The target is a DNA-binding Lrp family transcriptional regulator from Actinomycetes.

Target sequence: MDELDSAIVRALQEDGRQTNRDLAERLGIAPSTCLERVRALRDRGVITGFHAEVDLAALGRPVQALINVRLHPKTREAVNAFRDHVTALPETIAVFVVSGGDDFIVQVAVRDPGDLRDFVLDHVARHRHIADVRTSLVYDHIRKTAVEVPPDRAGGGRVTPRPARRGRAAGT

Starting binder sequence: SGHMDWEYLHYNHELRIRPVPAGRTLLRARHLKTGKVVYYIIFVDHDSVGFKTLDAAMAFVRERE

Co-folded model of the target and the binder:
């Protein structure tokens, strides 16, 4: 991913509703170039979508928790079945398949601690192959909206001059 | 107590949960400040019985298998 694509990705992470014209102006490029680059980033799966960010408390789900789950036996079938099960539940915000002592971390949002109890007991702990479930309440969740592309390493000690320009500038 | 205060439990404890026979659930609650541990056997209808030790909780489970 070149420097122009990185700048586009950063700008769209900060404001996904800006117009293509405004984005192109901010980046100092032609609107047609910007449109092609954004389309290419989407087609390649670098930009996976555009979504509203919502306040879960305003949606009636102010209680968030992380639910650590360990399966036994840990088979591919058991993992797939549990993942599909929790992903389909309306309380589920995110599902992480993890390494270490647990197999999953499930992020949920519910109305109150009683609903959290019912969710964990009825939909998690009673599922097939559950060995252990641990819950942690989430008191705060801070998510950065703009993630930077890591800089290239200085070419492994190479000293050749490298152009600072981005894109396929040589061809344009 | 035969009825758990889930707000108190969630806010003040590490909760670990696993299934036990007959659709029941074992809950281990470790108080985050004191480290004190209590065990609950939770029935399908969410009623519960509390125990001070794992051995007592599991003996209760076995009696009703």
């Amino acid at each position: 991913m070149d420097e122009l694509d990185s700048a586009i990705v950063r700008a769209l992470q900060e404001d996904g509703r800006q117009t293509n014209r405004d984005l192109a102006e901010r980046l100092g490029i032609a609107p047609s170039t910007c449109l092609e680059r954004v389309r290419a980033l989407r087609d390649r799966g670098v930009i996976t979508g555009f979504h509203a960010e919502v306040d879960l408390a305003a949606l009636g789900r102010p209680v968030q928790a992380l639910i650590n789950v360990r399966l036994h036996p840990k088979t591919r079938e058991a993992v797939n079945a549990f993942r599909d099960h929790v992903t389909a539940l309306p309380e589920t915000i995110a599902v992480f398949v993890v390494s270490g002592g647990d197999d999953f971390i499930v992020q949920v949002a519910v109305r109150d601690p009683g609903d959290l109890r019912d969710f964990v007991l009825d939909h998690v702990a009673r599922h097939r192959h559950i060995a252990d479930v641990r819950t942690s309440l989430v008191y705060d969740h801070i998510r950065k909206t703009a993630v930077e592309v890591p800089p290239d390493r200085a070419g492994g000690g190479r000293v050749t001059p490298r152009p600072a320009r981005r894109g396929r500038a040589a061809g344009t | 107590s035969g009825h758990m205060d889930w707000e108190y439990l969630h806010y003040n404890h590490e909760l670990r949960i696993r299934p036990v026979p007959a659709g029941r659930t074992l809950l281990r609650a470790r108080h985050l400040k004191t480290g004190k541990v209590v065990y609950y056997i939770i029935f399908v209808d969410h009623d519960s019985v509390g125990f001070k030790t794992l051995d007592a909780a599991m003996a209760f489970v076995r009696e009703r298998e």

All structures and outcomes described here are computed predictions, and none has been measured experimentally.

## Variant 1: E7K, Y11R, R16E

The starting binder serves as the baseline. Its E7 rests on target P113, Y11 contacts target P113, L137 and Y139, and R16 forms a salt bridge with target D132 beside the like-charged R134. With E7K, Y11R and R16E, predicted affinity decreases. No reliable complex emerges, but E16 would plausibly repel D132, and R11 would bring charge to a hydrophobic patch.

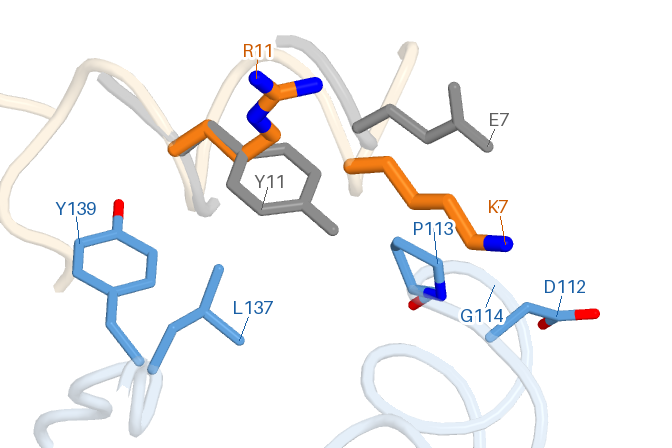
Y11R and E7K overlaid on the baseline pose near target P113, L137 and Y139, with old side chains gray, new ones orange and target residues blue. These views use one predicted model apiece and draw its polar contacts as dashes; the text counts only contacts that most of the models share.

## Variant 2: E7L, V44Q, H46L

E7L changes the contact with target P113, V44Q alters a loop residue lying against target R126, and H46L replaces a histidine that hydrogen-bonds to target D118 and D122 and touches L121. The variant is predicted to bind more weakly. Its placement is uncertain, though leucine's inability to hydrogen-bond with the aspartates may contribute.

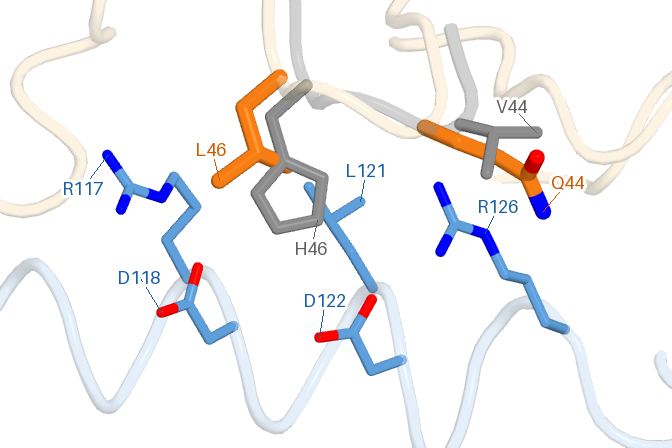
H46L and V44Q near target D118, D122 and R126.

## Variant 3: R16N, P19I, I42L

R16N, P19I and I42L alter strand residues that meet target D132, I130 and L121, respectively. Predicted affinity falls. Without a dependable model of the complex, the loss cannot be traced to any one mutation.

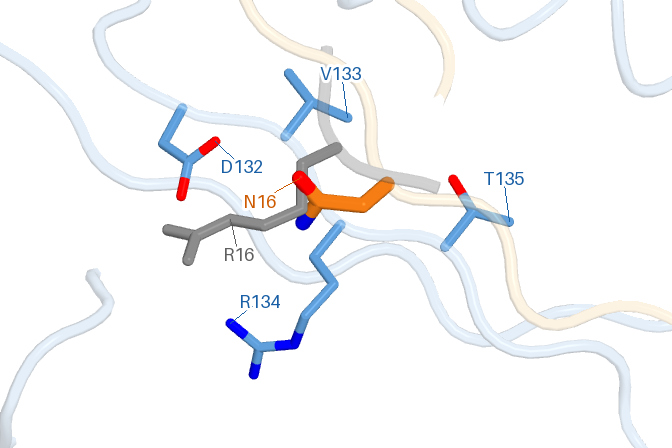
R16N beside target D132 and R134.

## Variant 4: E7L, P19V, H46Y

E7L and P19V change the contacts with target P113 and I130, while H46Y enlarges the ring facing target D118 and D122. Weaker binding is predicted. The binding mode is unresolved, but tyrosine may fit poorly where histidine reaches both aspartates.

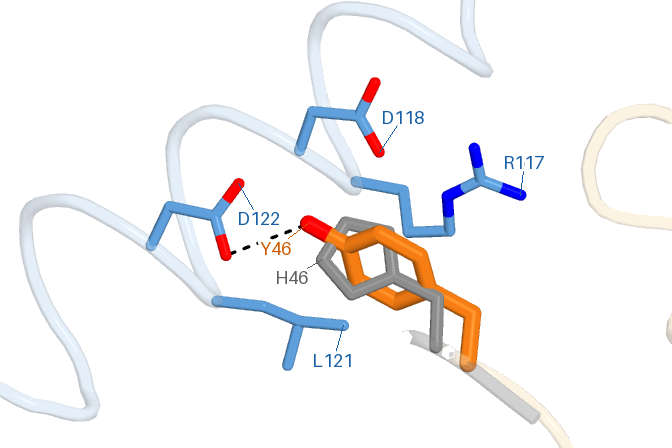
H46Y near target D118, L121 and D122.

## Variant 5: E7I, Y11V, H46K

E7I and Y11V put branched side chains on the helix face that meets target P113, L137 and Y139, and H46K replaces the partner of target D118 and D122. Predicted affinity is essentially unchanged, so the baseline stays. K46 forms salt bridges with both aspartates, I7 retains the P113 contact, and V11 only grazes L137 and Y139. Better charge pairing may offset the lost packing.

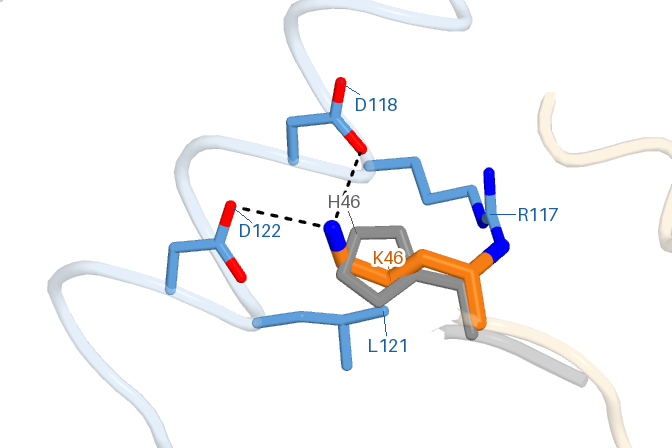
H46K with target D118, L121 and D122.

## Variant 6: W6D, R16E, P19V

Binder W6 lies against target R117 and L121. W6D is combined with R16E and P19V, which change the contacts with target D132 and I130. Modelled affinity drops, and no trustworthy pose is found. Both the loss of the large ring and an acid facing D132 are plausible causes.

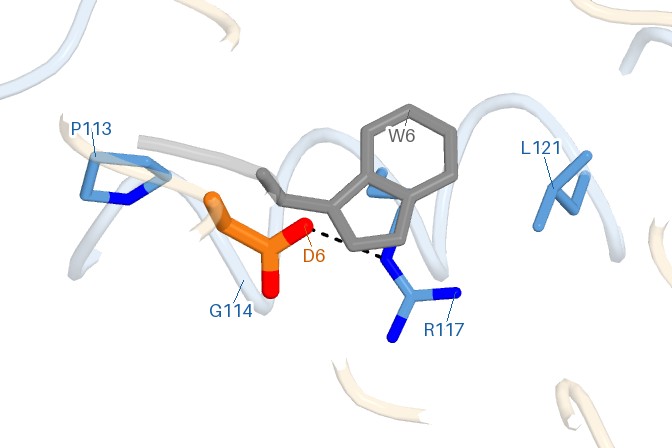
W6D near target R117 and L121.

## Variant 7: R16P, P19K, V44A

R16P, P19K and V44A replace residues touching target D132, I130 and R126, respectively. This combination is predicted to bind more weakly. There are no reliable contacts to inspect, but proline cannot keep the salt bridge and probably distorts the binder strand that pairs with the target.

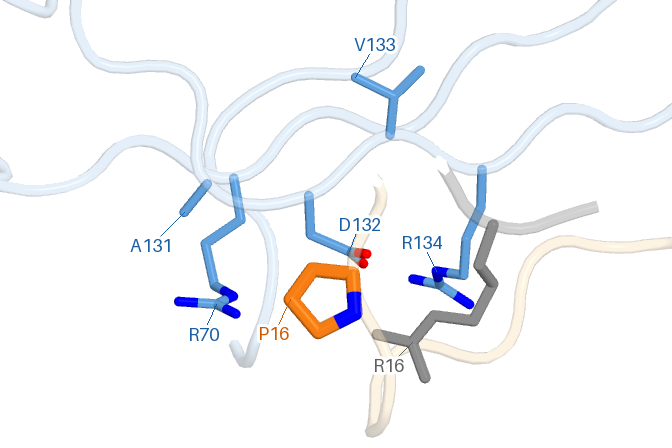
R16P overlaid on the baseline pose, beside target D132, V133 and R134.

## Variant 8: W6V, H10N, I17V

W6V shrinks the side chain on target R117 and L121, H10N changes the one on target P113, L116 and L137, and I17V trims a residue whose backbone pairs with target V133. Predicted affinity decreases. The binder cannot be placed with confidence, perhaps because the smaller side chains together bury too little surface.

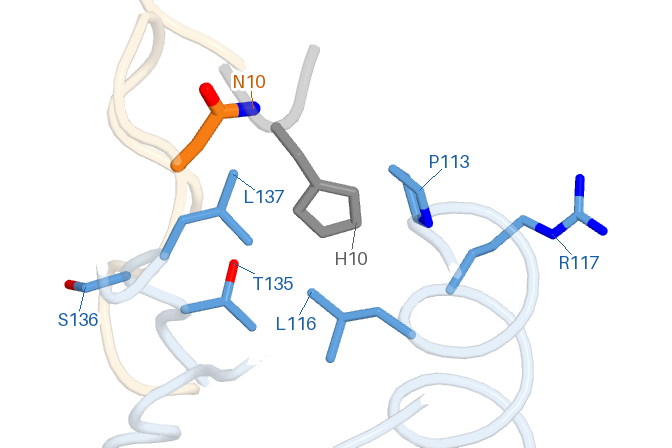
H10N overlaid on the baseline pose, near target P113, L116 and L137.

## Variant 9: L15M, I17H, P19Y

Binder L15 and I17 make backbone hydrogen bonds with target T135 and V133, and P19 touches target I130. L15M, I17H and P19Y together lower predicted affinity. All three keep their backbone carbonyl and offer a backbone NH, and with the pose uncertain, contacts do not explain the loss.

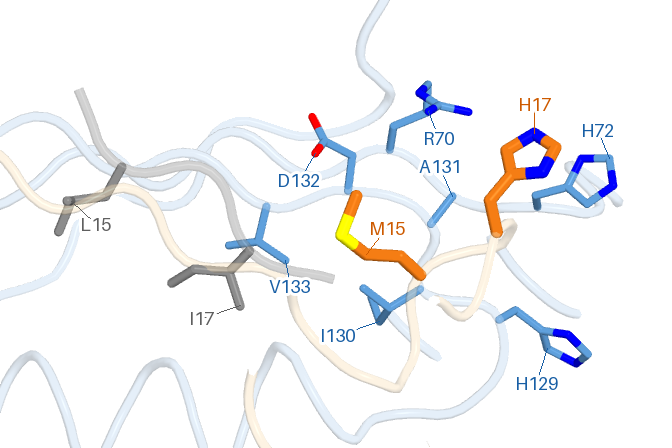
I17H and L15M overlaid on the baseline pose, with target I130, D132 and V133.

## Variant 10: E7R, L15V, I17V

E7R reverses a charge beside target P113, while L15V and I17V shorten the residues paired with target T135 and V133. The prediction is again weaker binding. Valine generally suits strands, and no well-defined complex is available to reveal the cause.

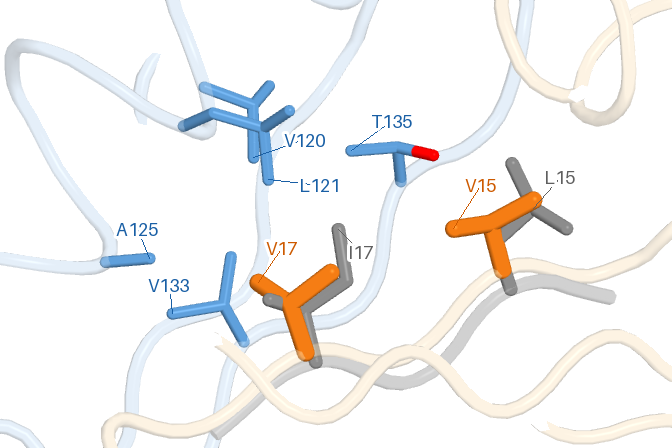
I17V and L15V near target V120, V133 and T135.

## Variant 11: Y11T, R16L, T25R

Y11T removes the ring on target L137 and Y139, R16L removes the charge paired with target D132, and T25R lengthens a residue touching target L121. Predicted affinity holds about level, and the baseline is retained. R25 forms a salt bridge with target D122 but approaches the positive R126. L16 still contacts target D132 and R134, T11 makes only faint contact, and binder I17 now reaches L121. Gains and losses may cancel.

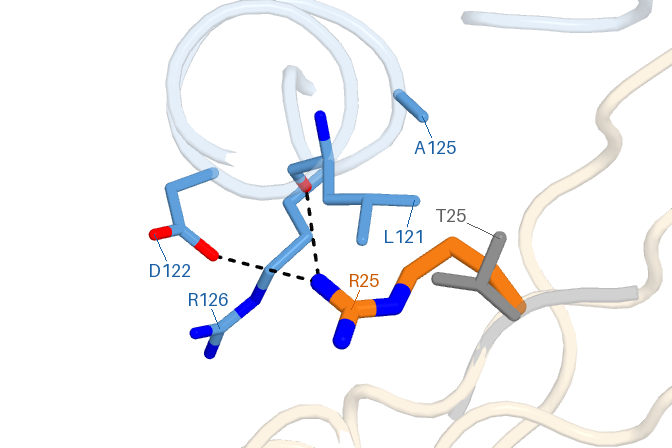
T25R among target L121, D122 and R126.

## Variant 12: E7I, V44M, H46F

E7I and V44M alter the contacts with target P113 and R126, and H46F sets a nonpolar ring by target D118 and D122. Computed affinity declines, leaving no credible pose. Since E7I is tolerated in variant 5, the missing hydrogen bonds are a likelier cause, although V44M may contribute.

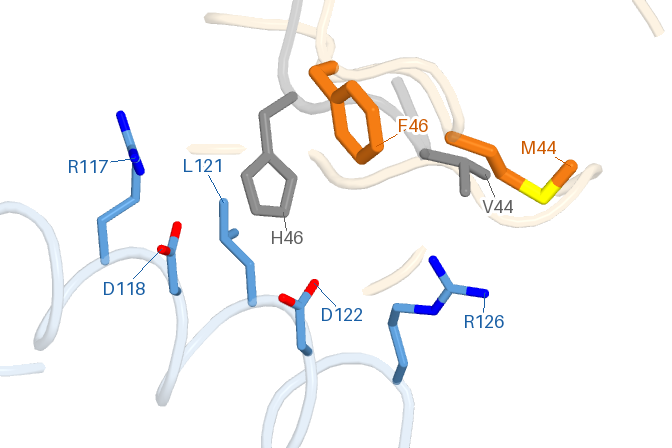
H46F and V44M overlaid on the baseline pose, near target D118, D122 and R126.

## Variant 13: H10L

The single mutation H10L replaces a polar ring that sits against target P113, L116 and L137. Predicted affinity increases greatly, and this variant becomes the baseline. L10 touches the same residues, while binder W6 gains contact with P113 and L116 and a hydrogen bond to the P113 backbone. Leucine probably suits this hydrophobic patch because it buries no polar side-chain atoms, and it may let the tryptophan settle alongside.

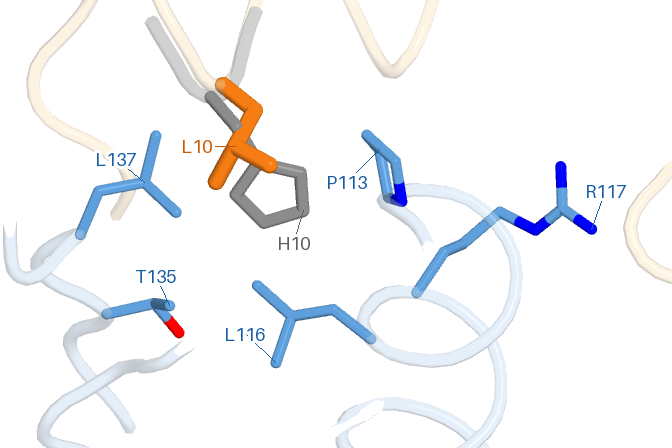
H10L against target P113, L116 and L137.

## Variant 14: W6V

W6V removes the indole that now contacts target P113, L116 and R117. The binder is predicted to bind far more weakly, and its pose becomes uncertain. Valine has neither the reach nor the side-chain hydrogen-bond donor of tryptophan, which suggests that W6 anchors the helix.

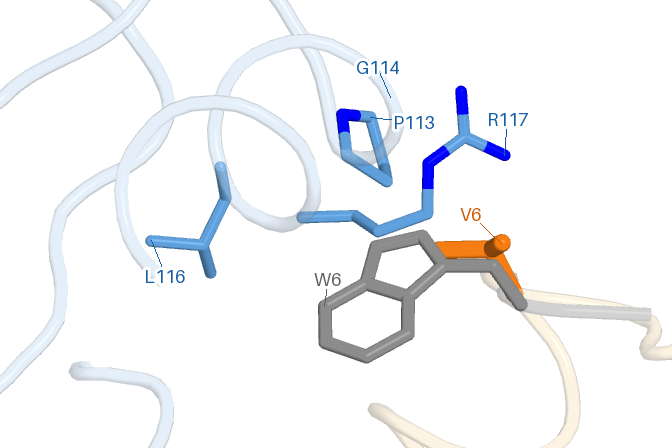
W6V near target P113, L116 and R117.

## Variant 15: L15M, T25I, V44E

In the current baseline, L15 only brushes target V133, R134 and T135, T25 touches target L121, and V44 meets target R126 through packing and a backbone hydrogen bond. With L15M, T25I and V44E, predicted affinity increases, and all three are carried forward. I25 extends across target L121, A125 and R126, whereas M15 and E44 make only marginal contact. The broader packing at position 25 is a plausible reason, though it is not tested alone.

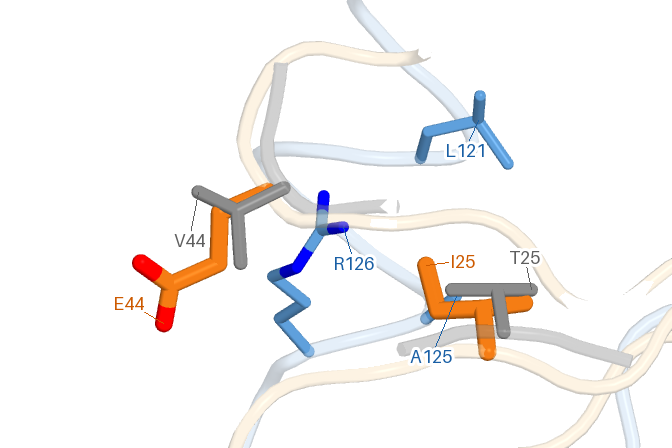
T25I and V44E near target L121, A125 and R126.

## Variant 16: R24F, I25L, F43D

R24F changes a residue with no persistent target contact, I25L reshapes the one on target L121, A125 and R126, and F43D alters one whose backbone hydrogen-bonds to R126. The variant is predicted to bind more tightly and becomes the baseline. L25 and D43 preserve those contacts, F24 grazes R126, and the backbone of binder I42 gains a hydrogen bond to it. Removing a positive charge and adding a negative one may make this region more receptive to the target arginine.

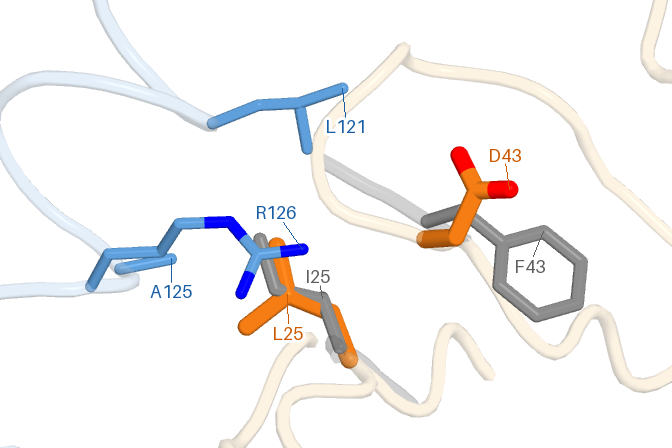
I25L and F43D near target L121, A125 and R126.

## Variant 17: L10M

L10M puts a more flexible side chain where leucine meets target P113, L116 and L137. Predicted affinity scarcely moves, so L10 stays. Methionine makes the same contacts, suggesting that nonpolar character matters more here than exact shape.

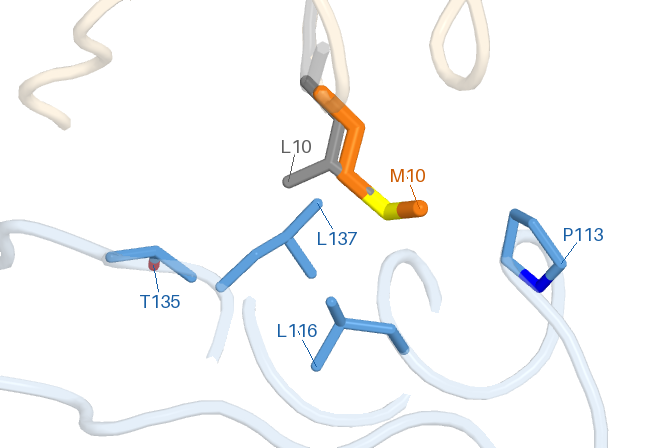
L10M against target P113, L116 and L137.

## Variant 18: Y11L, L25P, E44Q

Y11L changes the contact with target L137, L25P that with target L121, A125 and R126, and E44Q neutralizes a residue lying against R126. Predicted affinity decreases sharply. No reliable complex results. Proline may disrupt the binder's second strand as well as its packing, but the other mutations could share the responsibility.

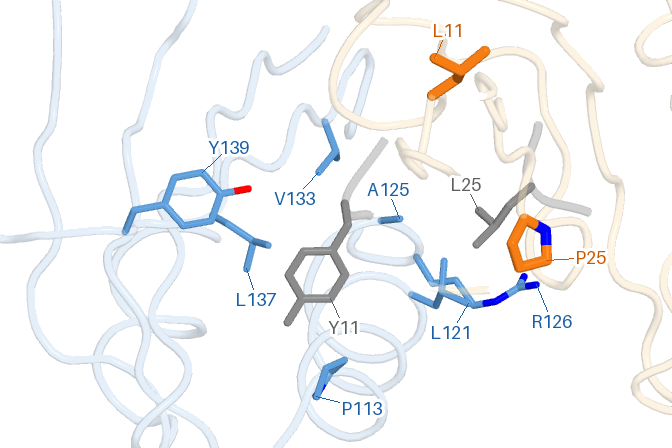
L25P and Y11L overlaid on the baseline pose, with target L121, A125, R126 and L137.

## What the target wants from a binder

Variant 16 is the best design overall and is predicted to bind far more tightly than the start. It carries H10L, L15M, R24F, T25L, F43D and V44E.

Final binder sequence: SGHMDWEYLLYNHEMRIRPVPAGFLLLRARHLKTGKVVYYIIDEDHDSVGFKTLDAAMAFVRERE

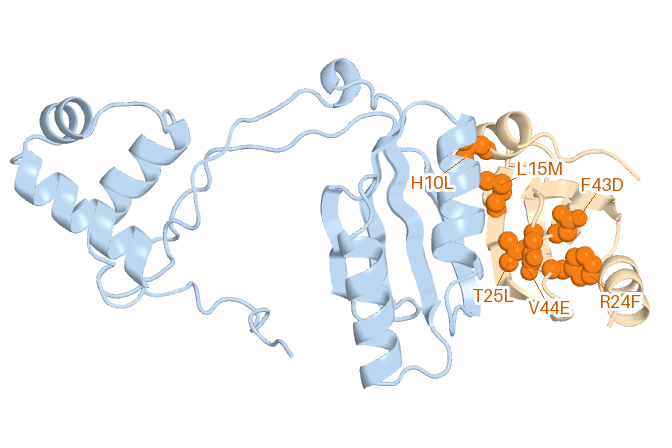
The final complex, with the target pale blue, the binder pale orange and side chains that differ from the start as orange spheres.

The predictions most clearly favor tryptophan at binder position 6 and leucine or methionine at 10, which together cover target P113, L116 and L137. The remaining preferences are less certain because they rest on combined mutations. They point to an intact strand pairing binder I17 with target V133, and to leucine or isoleucine at 25 against target L121 and A125. Target R126 is met by backbone hydrogen bonds from binder G23, I42 and D43, apparently helped by acidic surroundings. Binder position 46 suits histidine or lysine, either of which engages target D118 and D122.

The predictions disfavor a small residue at binder position 6, a polar one at 10, proline at strand positions 16 and 25, and leucine, phenylalanine or tyrosine at 46. The salt bridge from binder R16 appears replaceable when other contacts are gained, but an acid there, facing target D132, appears only in variants with lower predicted affinity.